# Designing a helical minibinder for a mannose-1-phosphate guanyltransferase domain

The surface our binder covers is built from short strands and the loops between them. It offers nonpolar isoleucine, methionine, valine and leucine side chains, along with serines, a threonine, a tryptophan and a few charged groups. It belongs to the mannose-1-phosphate guanyltransferase C-terminal domain-containing protein of *Phaseolus angularis*.

Target sequence: MFSLLSRLRGFNYGWVKGEIVLGAIGPGCIIEQGVRLKSCTVMRGVRVKWHACISSSIIGWHSTVGQWARVDNMTILGEDVHVCDEIYSNGGVVLPHKEIKSNILKPEIVM

The binder has 66 residues and three helices, and initially meets the target mainly through helices 1 and 2.

Starting design: MYEKIAQKMLRVAKRVKDKKEKKEVLKLFIRILPDMIEMFSEDEDGKEIVEYYKKILKVFKKMLAD

All structures here are computed, and each verdict on binding is a prediction from a modeled interface score, not a measurement. Every mutant is made from the best design so far and compared with it. Its mutations carry forward only if it is superior.

## The N-terminus and the edges of the interface

Val16→His/Gly46→Pro has lower predicted affinity than the starting design. Binder Val16, in a loop, only grazes target Ile109, and neither new residue makes a lasting contact with the target. Proline lacks a backbone amide hydrogen and may disturb helix 3, but the contacts do not reveal which mutation is costly.

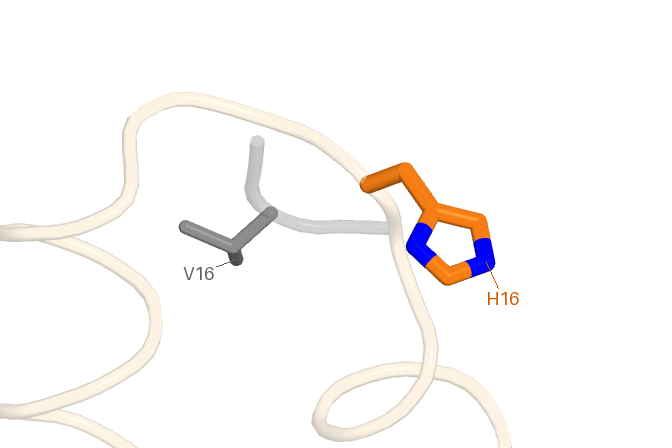
Val16→His is shown with the old binder laid onto the new pose, the old side chain gray and the new orange, while no target residue (blue in close-ups) is near enough to draw. Here and below, any dashes link polar atoms that lie close in one sampled model; the text follows the consensus of the predictions, so the two can differ.

Met1→Phe/Asp45→Asn is inferior by the score. Binder Met1 rests against target Ser39 and Ser56, and phenylalanine extends this to Ser57. Position 45 has no stable target partner in either form. Elsewhere, binder Tyr2 trades its contact with target Ser39 for a hydrogen bond to Thr41, and binder Phe29 and Ile32 lose target Ile76 and Met43, respectively.

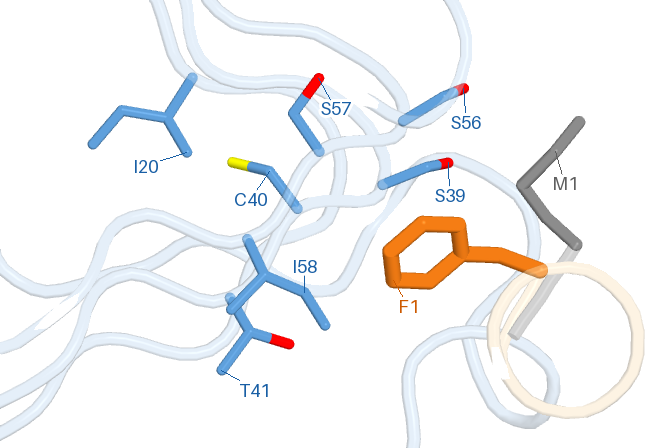
Met1→Phe is shown with target residues including Ser39, Ser56 and Ser57.

Met1→Tyr alone also lowers predicted affinity. Tyrosine reaches the same target serines as phenylalanine and hydrogen-bonds to the Ser57 backbone, yet binder Tyr2 and Ile32 again lose target Ser39 and Met43. A bulky ring here may gain local contacts at the expense of the fit elsewhere.

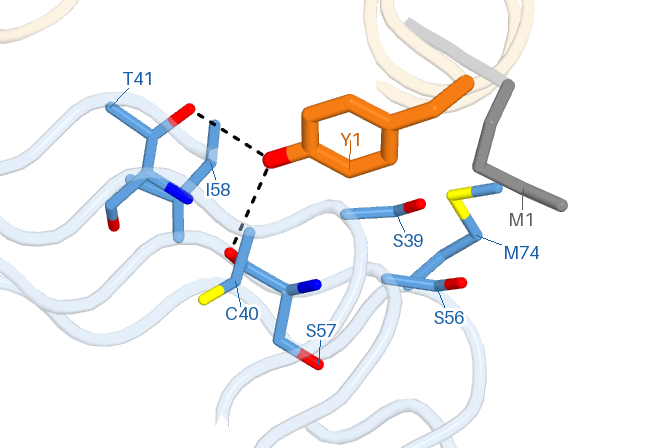
Met1→Tyr appears beside target Ser39, Ser56, Ser57 and Ile58.

Gly46→Tyr leaves the score about the same. Neither residue holds a contact with the target from this helix 3 position, which suggests that the ring is tolerated but has little to do.

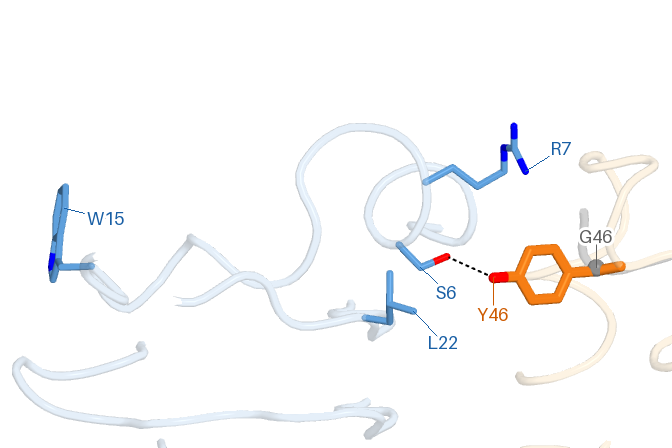
Gly46→Tyr is drawn with target Ser6, Arg7, Trp15 and Leu22.

## Where helices 1 and 2 meet the target

With Met1→Arg/Leu28→Ile, predicted affinity is far lower. Binder Arg1 loses target Ser56 and only brushes Ser39, while Ile28 in helix 2 keeps leucine's partners, target Leu95 and Pro96. The long, charged arginine may fit poorly, or the β-branched isoleucine may suit the helix less well. This mutant cannot separate the two.

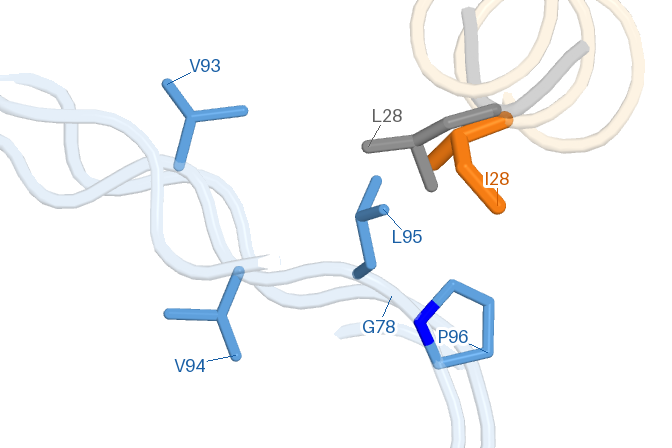
Leu28→Ile is shown near target Val93, Leu95 and Pro96.

Lys8→Phe/Glu21→Val is inferior by the score. In helix 1, binder Lys8 lies against target Met74 and hydrogen-bonds to the backbones of Met74 and Gly91. Phenylalanine gives up these bonds while adding contacts with target Ile76 and Val93. In helix 2, Val21 keeps target Met111 and adds Ile109. A plausible reading is that the extra nonpolar contact does not repay the lost hydrogen bonds.

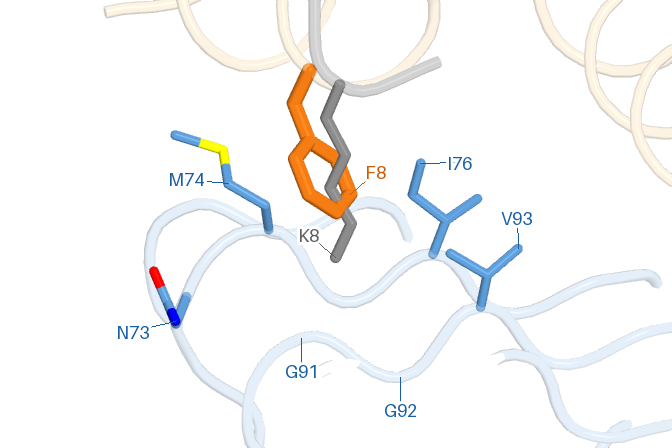
Lys8→Phe is shown with target Met74, Ile76, Gly91 and Val93.

Predicted affinity is essentially unchanged by Tyr2→Trp/Glu21→Trp. Binder Tyr2 contacts target Val21, Leu22 and Ser39 and hydrogen-bonds to the Leu22 backbone, whereas Trp2 contacts Ser39 and Cys40 without that bond. Binder Trp21 reaches target Leu95 as well as Met111. Loss and gain may cancel, or both may be small.

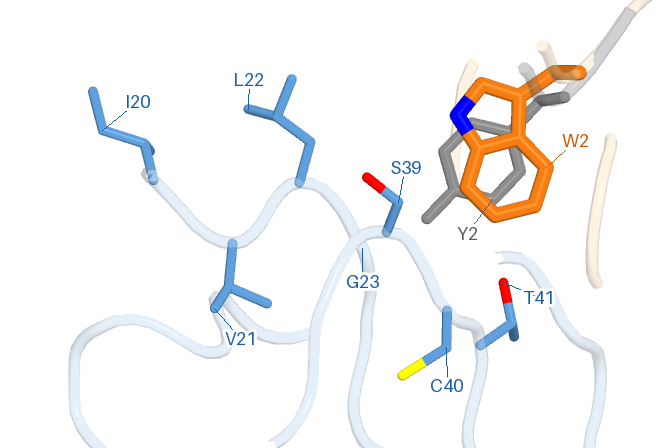
Tyr2→Trp appears among target Val21, Leu22, Ser39 and Cys40.

## Around target Thr41, Met43 and Ile58

Phe40→Tyr/Glu42→Pro is superior by the score and replaces the starting design as the best design so far. At the end of helix 2, Tyr40 preserves phenylalanine's contact with target Ala24 and adds a hydrogen bond to Thr41, a natural partner for a hydroxyl. In the following loop, Pro42 drops glutamate's faint contact with target Met1, though it may stiffen the backbone. Binder Asp35 and Met39 also gain contact with target Met43. Both mutations carry forward, their shares unresolved by this comparison.

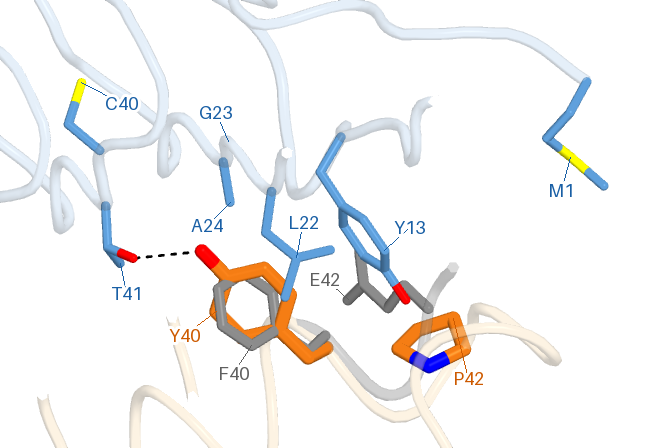
Phe40→Tyr/Glu42→Pro is shown with target residues including Met1, Ala24 and Thr41.

Ile5→Lys/Glu24→Ile/Met36→Ile/Asp43→His scores about level with that design. Binder Ile5 sits against target Ser57, Ile58, Met74 and Ile76. Lysine loses Ile76 but reaches Ser56 and hydrogen-bonds to the Ser39 backbone, while binder Met1 loses its serine contacts. In helix 2, Ile24 firms up a contact with target Leu95, and Ile36 adds target Met43 to Ile58. Binder His43 merely skims target Tyr13. These exchanges bring no net benefit, and none is kept.

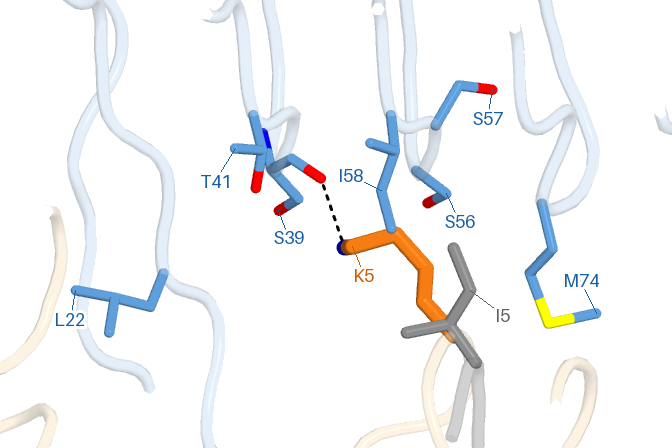
Ile5→Lys is drawn with target Ser39, Ser56, Ser57, Ile58 and Met74.

Asp35→Glu gives higher predicted affinity and joins the best design so far. From helix 2, either acid lies against target Met43 and Trp61 and forms a salt bridge with Arg44, so the partners alone do not explain the gain. Glutamate's extra methylene may let the carboxylate meet the arginine with better geometry, and glutamate generally favors helices more than aspartate does.

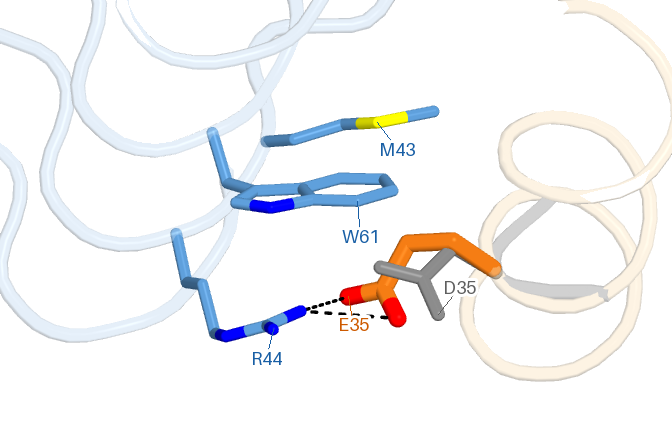
Asp35→Glu is shown beside target Met43, Arg44 and Trp61.

Ile5→Val makes little difference to the score. The shorter side chain keeps target Ile58 and Met74 but no longer reaches Ser57 or Ile76. Isoleucine, lysine and valine all contact Ile58 and Met74, which may be the main job of this binder position. Ile5 stays.

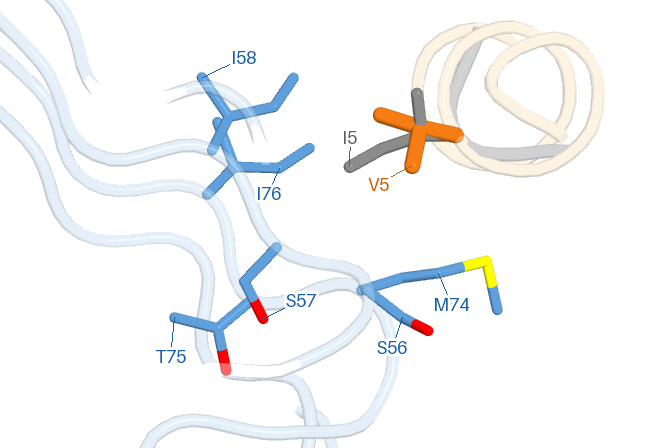
Ile5→Val appears with target Ser57, Ile58, Met74 and Ile76.

The reversion Tyr40→Phe lowers predicted affinity. The ring still meets target Ala24, but the hydrogen bond to Thr41 is gone. Because binder Pro42 remains, this mutant isolates the tyrosine hydroxyl and supports the inference that its hydrogen bond matters. Tyr40 is retained.

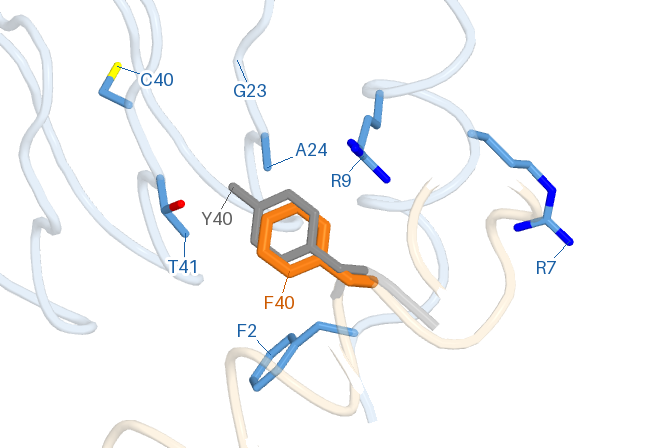
Tyr40→Phe is shown with target Gly23, Ala24, Cys40 and Thr41.

## The rim and the helix ends

Asp45→Glu is neutral by the score. Neither acid engages the target consistently from helix 3. Compare binder position 35, where the same substitution helps beside a charged partner: the value of a mutation depends on its surroundings.

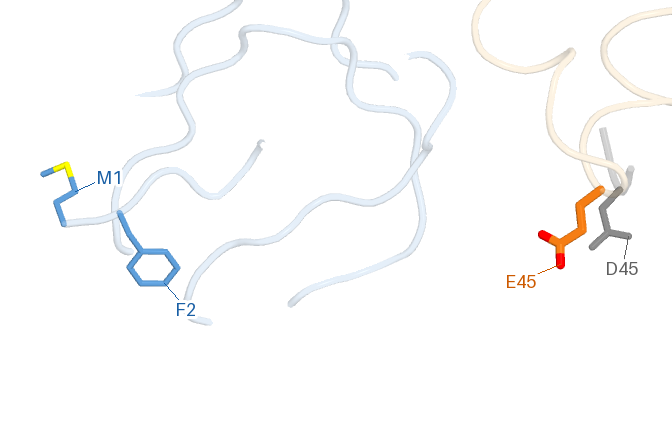
Asp45→Glu is drawn with target Met1 and Phe2.

For Glu21→Leu/Gly46→Tyr, predicted affinity stays about where it was. Binder Leu21 adds target Ile109 to the existing Met111 contact, and Tyr46 just reaches target Leu22. Valine, tryptophan and leucine have each broadened the contacts of position 21 without yielding a superior mutant, though always alongside another mutation.

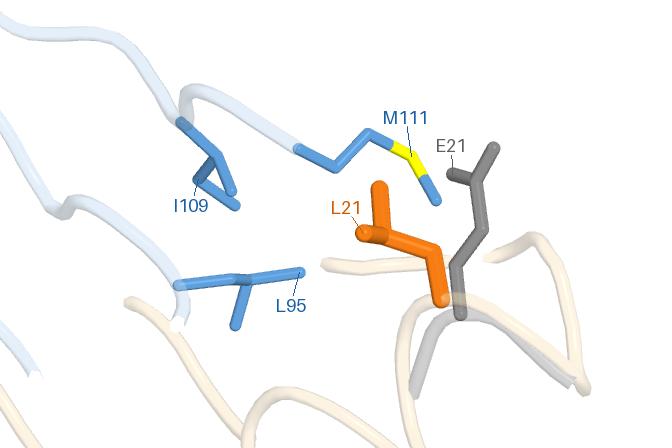
Glu21→Leu is shown with target Leu95, Ile109 and Met111.

Lys4→Arg has no clear effect on the score. Both side chains carry a positive charge and make only glancing contact with target Met74 from helix 1, so the target probably sees little change.

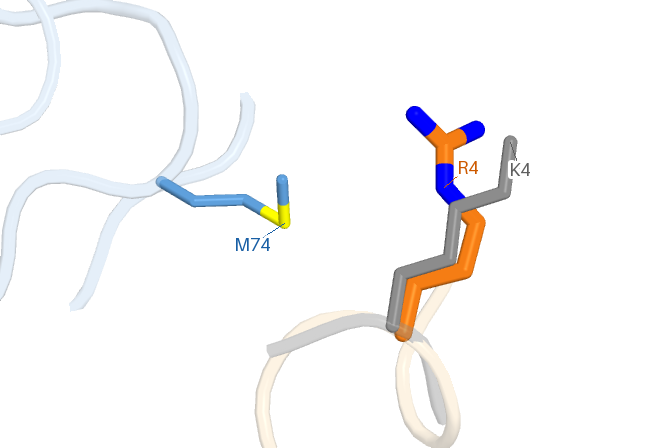
Lys4→Arg appears next to target Met74.

Met1→Gly/Tyr2→Pro/Lys23→Arg/Glu38→Arg has higher predicted affinity and becomes the best design so far. Binder Met1 had contacted target Ser39 and Ser56, and Tyr2 by now only loosely met target Gly23, Ser39 and Thr41. Their replacements make no persistent target contact. In helix 2, position 23 remains off the interface, and Arg38 brings a like charge near target Arg44, normally a liability.

The mutated residues' own contacts therefore do not explain the gain. Elsewhere, however, binder Glu24 settles against target Leu95, and binder Met36 gains target Thr41 and Met43. A smaller N-terminus may let helix 2 seat better, which would fit the inferior mutants carrying phenylalanine, tyrosine or arginine at position 1. Still, no single mutation can take the credit.

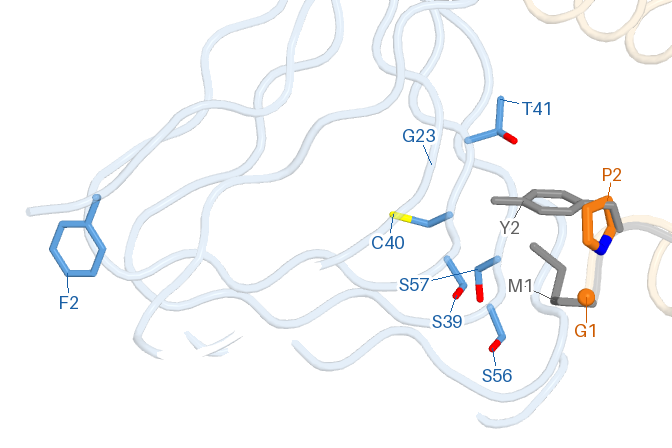
Met1→Gly/Tyr2→Pro is shown with target Gly23, Ser39, Thr41 and Ser56.

Glu44→Pro leaves predicted affinity much the same and is not kept. Neither residue has a stable target partner at this site early in helix 3. Binder Arg38 is no longer close to target Arg44, but no net gain follows.

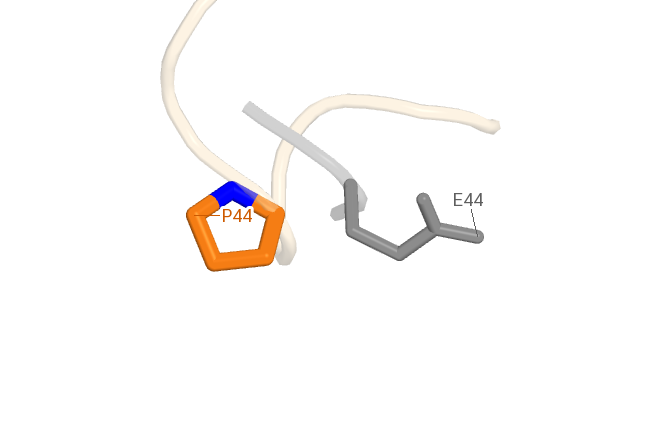
Glu44→Pro is shown with no target residue near enough to draw.

## The whole interface

The best design overall carries Met1→Gly/Tyr2→Pro/Lys23→Arg/Asp35→Glu/Glu38→Arg/Phe40→Tyr/Glu42→Pro. It is far superior to the starting design by the score, and its interface is predicted with confidence.

Final design: GPEKIAQKMLRVAKRVKDKKEKREVLKLFIRILPEMIRMYSPDEDGKEIVEYYKKILKVFKKMLAD

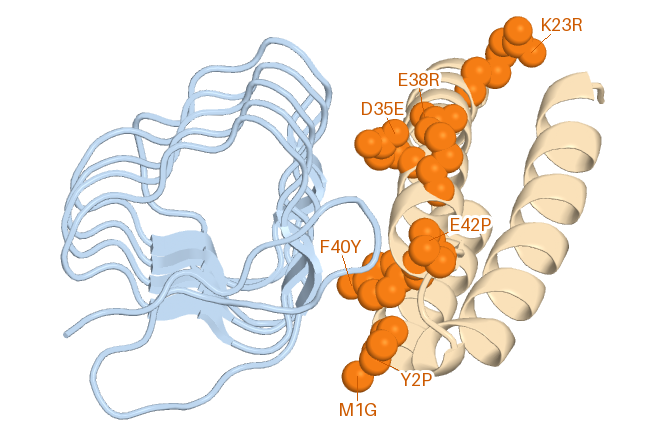
The final complex has the target in pale blue and the binder in pale orange, with side chains that differ from the start as orange spheres.

The predictions favor a broad nonpolar face across helices 1 and 2. Binder Ile5, Met9 and Val12 together cover target Ile58, Met74, Ile76 and Ile109, with valine tolerated at position 5. Binder Val25, Leu28 and Phe29 cover target Val93, Leu95, Pro96 and Ile109, while binder Ile32, Met36 and Met39 gather around target Thr41, Met43 and Ile58. Most of these positions are never mutated, so their role is inferred from the modeled contacts.

Around that face, the predictions favor well-placed polar groups. The clearest cases are tyrosine at binder position 40, hydrogen-bonded to target Thr41, and glutamate at position 35, paired with target Arg44. The model also retains binder Lys8 bonded to the backbones of target Met74 and Gly91, and binder Arg31 against target Trp61 and paired with Glu79.

The predictions argue against aromatic residues at binder position 1, where the best design has glycine, and against removing the Tyr40 hydroxyl. Arg1, Phe8, His16, Val21, Ile28, Asn45 and Pro46 in the binder are less certain liabilities, since each appears only in an inferior double mutant. Added nonpolar bulk at the rim brings no evident predicted benefit, even when it reaches more of the target.